Minibinder design against a KTSC domain-containing protein

Target sequence: MKRRRVDSSVLSSVGYDDHGTLEVEFVSGNVYRYLLVPRRVHDELLAAPSIGSYFNAHVRDEFRHVRVADR

Starting binder sequence: MMSLKELIEFVKRELEESSDPRRILRRVEKKLRENGIKAEVRKLKGKKSYQLKIEYRDNGKEKEAAGVAKEDSEEALMDLARQAKELLKMLQ

The predicted pose of the binder on its target:
């Protein structure tokens, strides 16, 4: 999944695919996949005045997720 | 110590044998913890939702997955109990 860098104190990059998977890289370097995220939520996240605040309020605890395993 | 495959079968059996989602979740938490897997079901502060979070380290790699029940209802908590099985499958 391709991610693009974002301006946030919480997230370094964000990606989204045709299956509704939102992949986020935290500033710590950890990567998580959030599952079955509506495209509307992805679009609102990227358009938010504070991407980090939106993520914490509307994404972090609202969707199933899995940490991406290190190689 | 039980493998993830054996733990998945344990969860399947609990889902078949009980209609009480809180009992199932407590037994799953306990069984996972007995097998070295950090597991916690908690109510999210300021919300009606519950989270089941599963964490462990496998050969130096940190593994984590979480499921969500969006309300405090028997149906939503039963769905969370079903998610426990799927979370373990995702961690294999």
């Amino acid at each position: 999944m391709k991610r693009r860098r974002v301006d946030s104190s919480v997230l370094s990059s964000v990606g989204y695919d045709d299956h509704g998977t939102l992949e986020v890289e935290f500033v710590s370097g950890n990567v998580y996949r959030y599952l079955l995220v509506p495209r509307r939520v992805h679009d609102e996240l990227l358009a938010a005045p504070s991407i980090g605040s939106y993520f914490n309020a509307h994404v972090r605890d609202e969707f199933r997720h899995v940490r991406v395993a290190d190689r | 110590m039980m493998s993830l495959k054996e733990l998945i079968e344990f969860v399947k059996r609990e889902l078949e044998e009980s209609s009480d989602p809180r009992r199932i979740l407590r037994r799953v938490e306990k069984k996972l913890r007995e097998n070295g897997i950090k597991a916690e079901v908690r109510k999210l502060k300021g919300k009606k939702s519950y989270q089941l979070k599963i964490e462990y380290r496998d050969n130096g790699k940190e593994k984590e997955a979480a499921g969500v029940a969006k309300e405090d209802s028997e149906e939503a908590l039963m769905d969370l109990a079903r998610q426990a099985k799927e979370l373990l499958k995702m961690l294999q």

Every structure and every effect on binding described here came from computation, not from experiment.

Round 1. The R23->E mutation seemed to do nothing for predicted binding and was not kept. Binder position 23, in the second helix, made no lasting contact with the target with either charge. Elsewhere, binder L87 settled against target R64, while binder M90 lost touch with target V66.

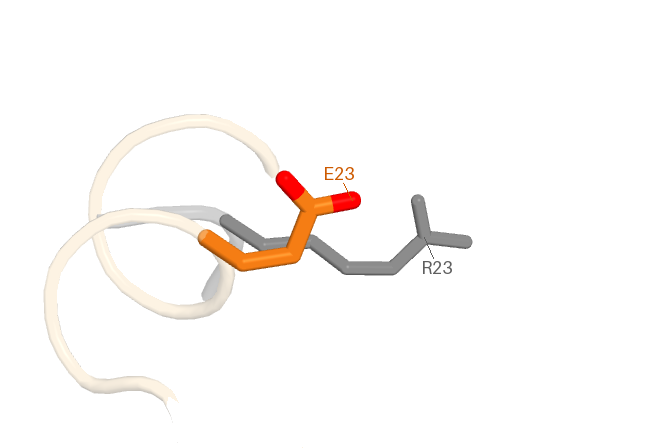
R23->E, with no target residue near enough to draw; close-ups show the old side chain in gray, the new in orange and target residues in blue. In every panel, a dashed line is a polar contact in that particular model; the discussion ignores those that don't recur across predictions.

Round 2. With E17->K and V68->I, the predicted interaction suffered badly, and both were dropped. Binder E17, in the first helix, had no steady hold on the target, whereas V68, on the third strand, had rested against target E62 and F63. The variant could not be placed reliably, leaving it unclear which mutation mattered.

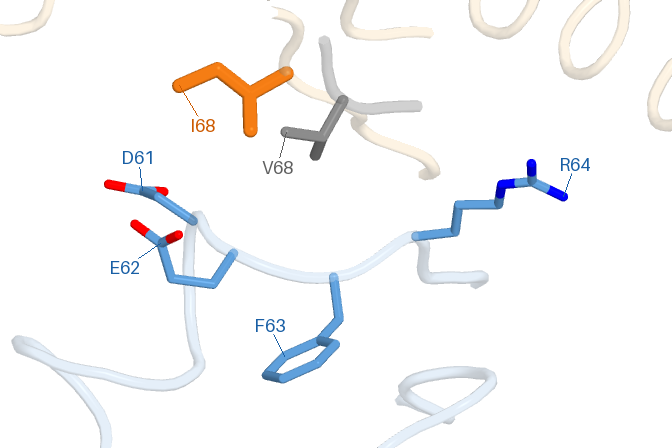
V68->I laid onto the earlier pose, beside target D61, E62, F63 and R64.

Round 3. After R33->K, the binder was predicted to hold the target about as tightly as the starting design, which stayed in place. This second-helix swap preserved the positive charge, and neither side chain engaged the target.

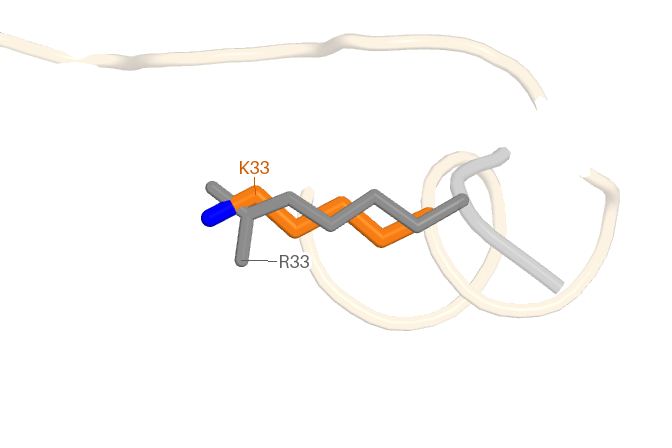
R33->K, with no target residue close enough to show.

Round 4. The A65->V, M90->L mutant was expected to bind less avidly than the starting design and was discarded. Binder A65, on the third strand, had lain against target V66, and M90, in the third helix, against target L35 and V66. Branched side chains may have fitted this hydrophobic patch less well than a small alanine and a flexible methionine, but no dependable pose emerged to check this.

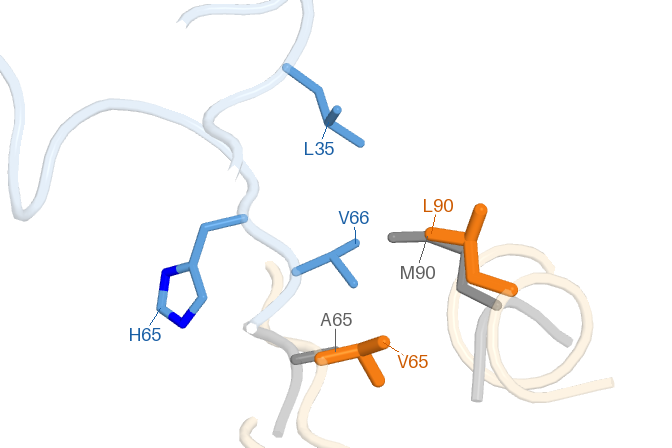
M90->L and A65->V, with target L35, H65 and V66.

Round 5. The net prediction for K61->M with G67->R was much poorer binding, so neither was kept. Both sat on the binder's third strand, where K61 had hydrogen-bonded to the backbone of target D70 and G67 had just grazed target R64. Methionine cannot make that side-chain bond, and arginine would add bulk and positive charge near R64. Either could have contributed, though the variant's placement was uncertain.

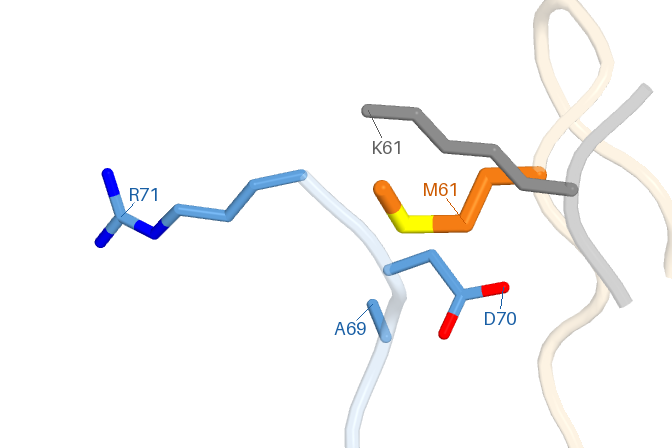
K61->M overlaid on the earlier pose, near target A69, D70 and R71.

Round 6. On its own, V68->I appeared to make no difference to predicted binding and was not adopted. The binder's isoleucine lay against target E62 and F63 just as valine had. Since the extra carbon was tolerated, the loss in round 2 probably came from E17->K or from the combination.

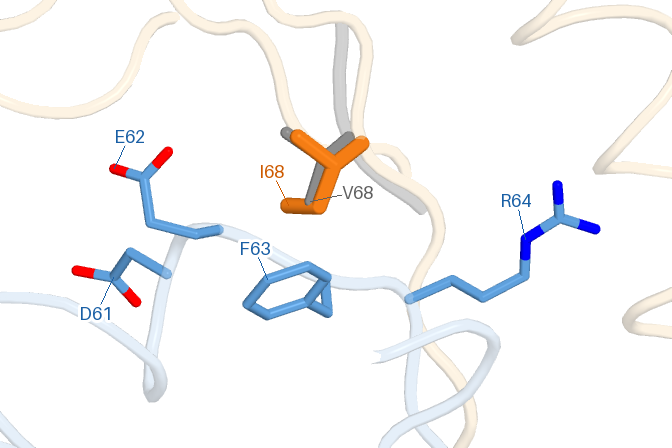
V68->I alongside target D61, E62, F63 and R64.

Round 7. With E64->D and Q83->M, the modelled interaction suffered heavily, and the pair was rejected. Binder E64, on the third strand, had hydrogen-bonded to and leaned on target Y32 while pairing its backbone with target R67. Binder Q83, in the third helix, had rested on target R64. The shorter aspartate may have fallen short of Y32, and methionine lacks glutamine's polar tip, but there was no trustworthy pose to separate the effects.

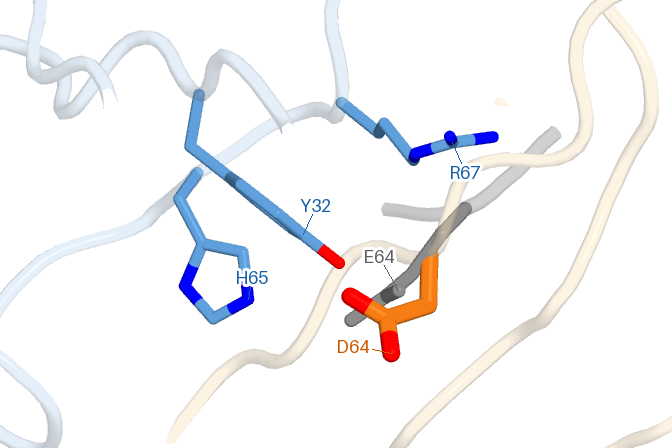
E64->D placed on the earlier pose, with target Y32, H65 and R67.

Round 8. After L44->F and Q83->E, the binder was predicted to grip more loosely than the starting design, and both were set aside. Binder L44, on the first strand, had sat against target D61, where an aromatic ring might have been too bulky. A glutamate at binder position 83 might seem a natural partner for target R64, but the pose was too uncertain to show such a pairing.

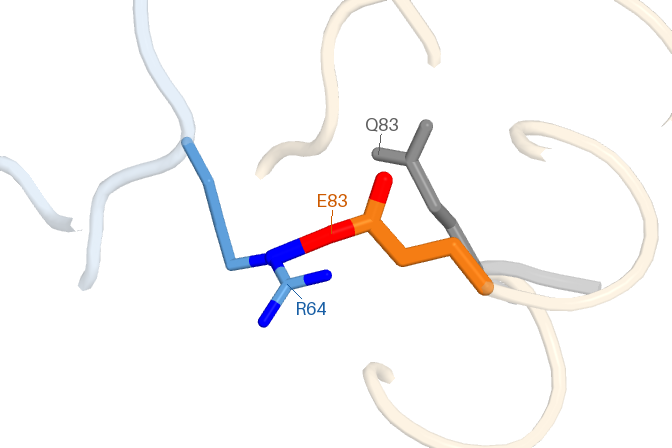
Q83->E next to target R64.

Round 9. The A66->Y mutant was expected to bind far less avidly than the starting design and was not kept. Binder A66, on the third strand, had lain against target H65 and shared a backbone hydrogen bond with it, as neighbouring strands do in a sheet. No credible pose was found with tyrosine, suggesting that the large ring obstructed this close approach.

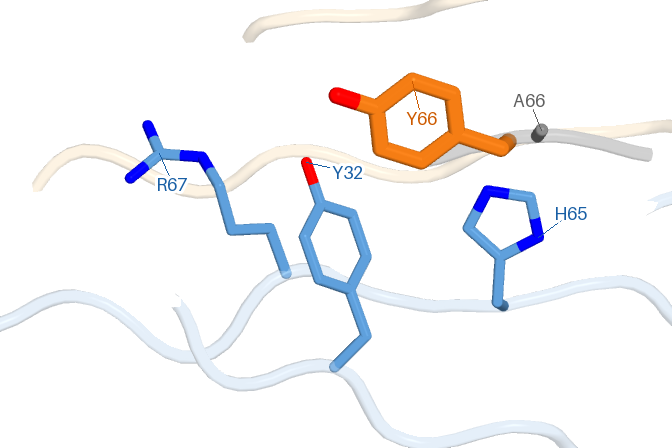
A66->Y with target Y32, H65 and R67.

Round 10. The prediction for G46->N with Q51->K was improved binding, and this variant became the best design so far. Binder Q51, on the second strand, had only brushed target D61 and H65, whereas the positively charged lysine formed a salt bridge with D61. Binder K47 also gained a hydrogen bond to the backbone of target A57, and binder E64 one to target H65. The salt bridge was a plausible source of the gain, although N46, in a loop and without steady target contact, could have helped indirectly.

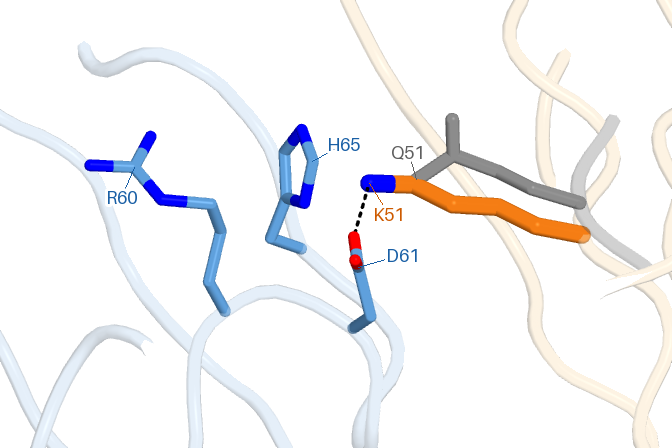
Q51->K with target R60, D61 and H65.

Round 11. Together, K48->P and V68->I seemed to leave predicted binding where it was, and neither was carried forward. Binder position 48, on the second strand, stayed clear of the target. Binder V68 had been touching only target E62 in this background, and isoleucine reached D61 and F63 as well. Binder E62 also picked up a salt bridge with target R67, yet the added contacts brought no net advantage.

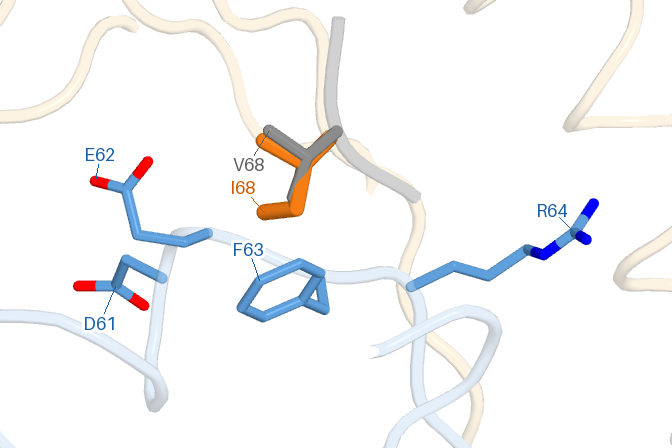
V68->I near target D61, E62, F63 and R64.

Round 12. With L44->A and K51->P, the computed interaction suffered severely, and both were discarded. Binder A44 still touched target D61, but P51 scarcely reached it, and the salt bridge was gone. Proline also lacks a backbone NH and may have distorted the second strand. New hydrogen bonds from binder S49 to target E62 and the backbone of target D61 did not make up the loss.

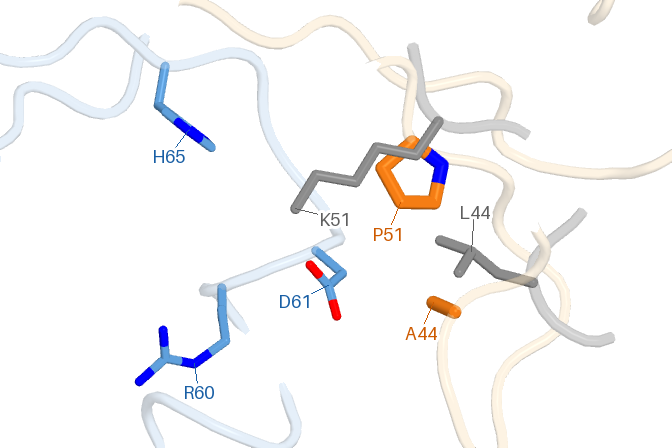
K51->P and L44->A, with target R60, D61 and H65.

Round 13. After K51->V, the binder was predicted to hold on far more loosely than the best design so far, so lysine stayed. Short, uncharged valine could not reproduce the salt bridge to target D61, and the variant had no convincing pose. Glutamine had supported a pose without that bridge, so the site probably favored length and polarity as well as charge.

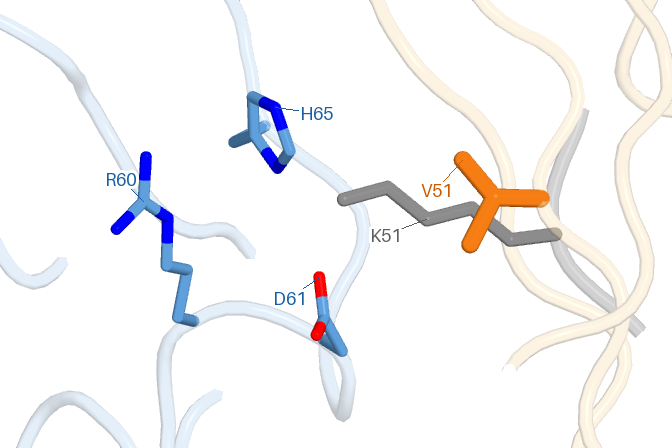
K51->V beside target R60, D61 and H65.

Round 14. The K47->E, E62->D mutant was expected to bind less avidly than the best design so far and was dropped. From its loop, binder K47 had formed a salt bridge with target E62, leaned on target D61 and hydrogen-bonded to the backbone of target A57. Glutamate kept none of this, plausibly because the acidic target residues repelled it. On the third strand, binder D62 still touched target R67, while binder V68 and Q83 lost their contacts with target E62 and R64, respectively. The charge reversal was the likelier cause, though it was not tested alone.

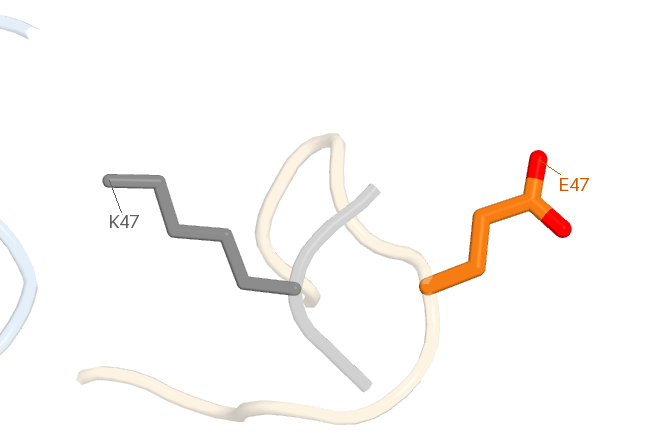
K47->E, with the old binder laid onto the new pose and no target residue near enough to draw.

Round 15. For K51->I with Q83->M, the prediction was much weaker binding, and neither was retained. Hydrophobic side chains replaced the binder's polar partners for target D61 and R64, and the complex could not be modelled with confidence. Given the valine result, losing K51 may have been enough, so the effect of Q83->M remained unresolved.

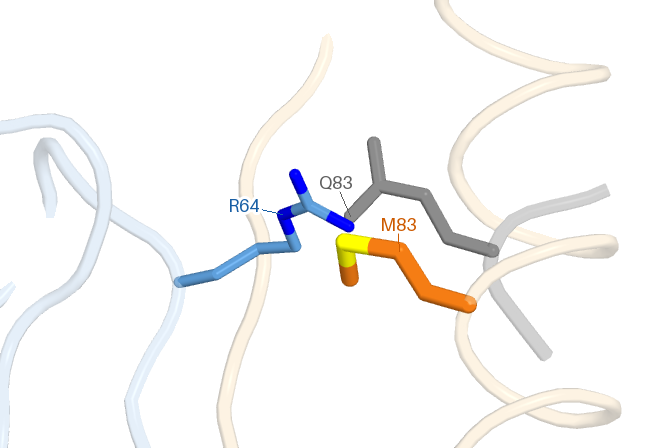
Q83->M superimposed on the earlier pose, next to target R64.

Round 16. The E62->R and K70->V pair seemed to hurt predicted binding and was rejected. Binder R62 still lay against target R67 and gained hydrogen bonds with it and target Y32, but it brought like charges together. Further along the third strand, binder K70 had formed a salt bridge and a hydrogen bond with target E62, which valine hardly reached. Binder E64 also lost its bond to target H65. Poorer charge matching at either mutated site could explain the result.

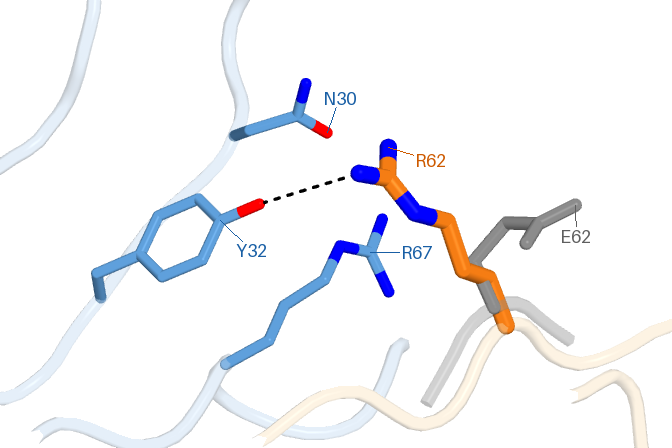
E62->R with target N30, Y32 and R67.

Round 17. With E71->F, the predicted interaction benefited, making this the best design so far. Neither side chain at this binder loop position had steady contact with the target. Binder M90 came to rest on target R64, while hydrogen bonds from binder E64 to target H65 and from binder K70 to the backbone of target E62 disappeared. The contacts did not explain the gain, though removing a negative charge near the target's acidic loop might have helped.

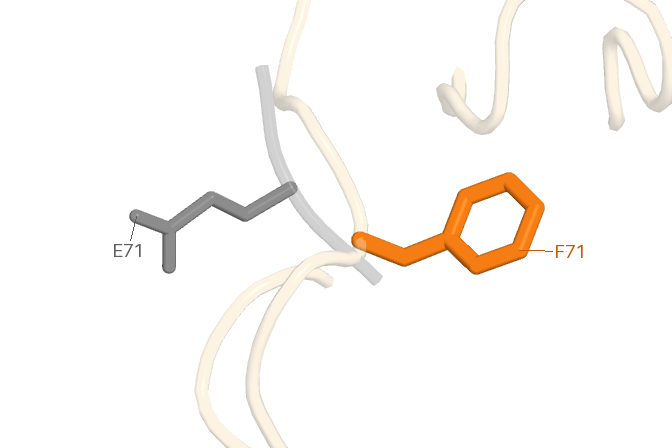
E71->F, with no target residue within drawing range.

Round 18. After V68->I and K85->V, the binder was predicted to hold on more tightly than the best design so far, and both were carried forward. Binder I68 again extended the contact from target E62 to D61 and F63. Binder position 85, in the third helix, did not engage the target before or after. Isoleucine had brought no gain in rounds 6 and 11, so the benefit may have come from K85->V, the combination or the new background.

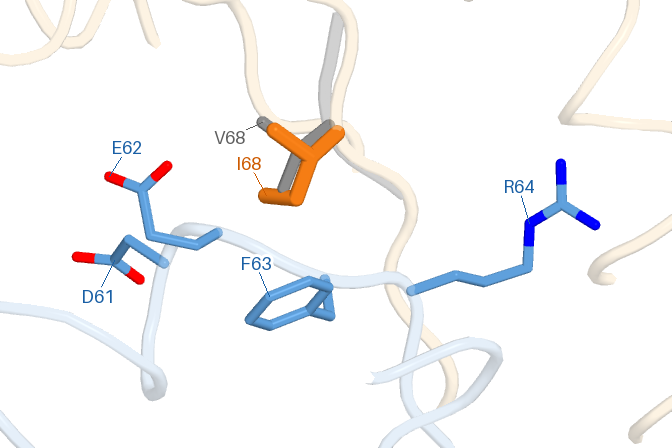
V68->I set against target D61, E62, F63 and R64.

Round 19. The E64->Y, A66->E mutant was expected to bind much less avidly than the best design so far and was discarded. Binder E64 and A66 had paired with the target backbone at R67 and H65, with E64 also bonding to target Y32. Larger side chains may have crowded this junction, in line with round 9, but no reliable pose was obtained.

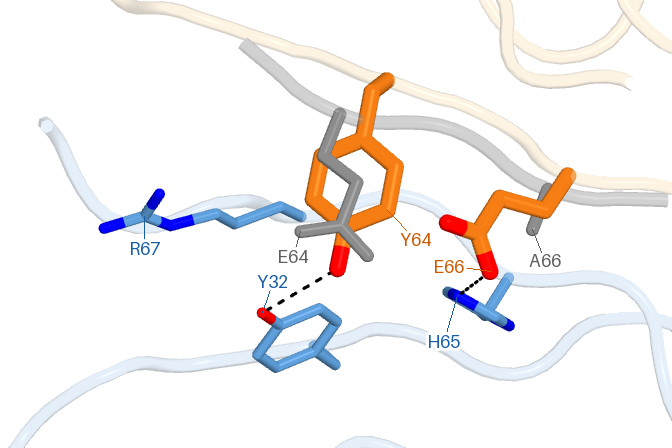
E64->Y and A66->E, with target Y32, H65 and R67.

The best design overall came from round 18 and carried G46->N, Q51->K, V68->I, E71->F and K85->V. It had a confidently modelled interface and was predicted to bind far better than the starting design.

Final sequence: MMSLKELIEFVKRELEESSDPRRILRRVEKKLRENGIKAEVRKLKNKKSYKLKIEYRDNGKEKEAAGIAKFDSEEALMDLARQAVELLKMLQ

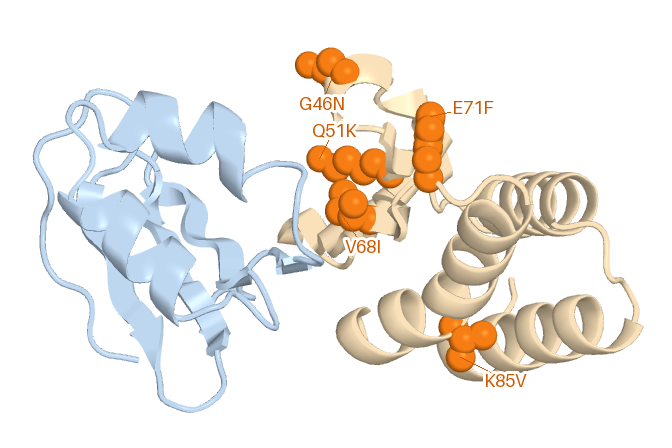
The final complex, with the target in pale blue, the binder in pale orange and side chains that differ from the start as orange spheres.

The predictions favored a binder strand running along target H65, V66 and R67, with small side chains at binder positions 65 and 66 and a glutamate at 64 reaching target Y32. Tyrosine at 66 was strongly disfavored, while the other changes in this stretch lost ground only in pairs.

At the target's acidic loop, the predictions favored long, positive side chains: binder K51 for target D61, and binder K47 and K70 for target E62. The evidence was most direct at 51, where valine alone caused a large predicted loss. Binder L44 and a valine or isoleucine at 68 supplied packing against this loop. On the third helix, binder Q83 and L87 met target R64, and M90 covered target L35, R64 and V66. Overall, the predictions argued against bulk at the strand junction, short hydrophobic residues at 51 and, more tentatively, like charges facing target E62 or R67.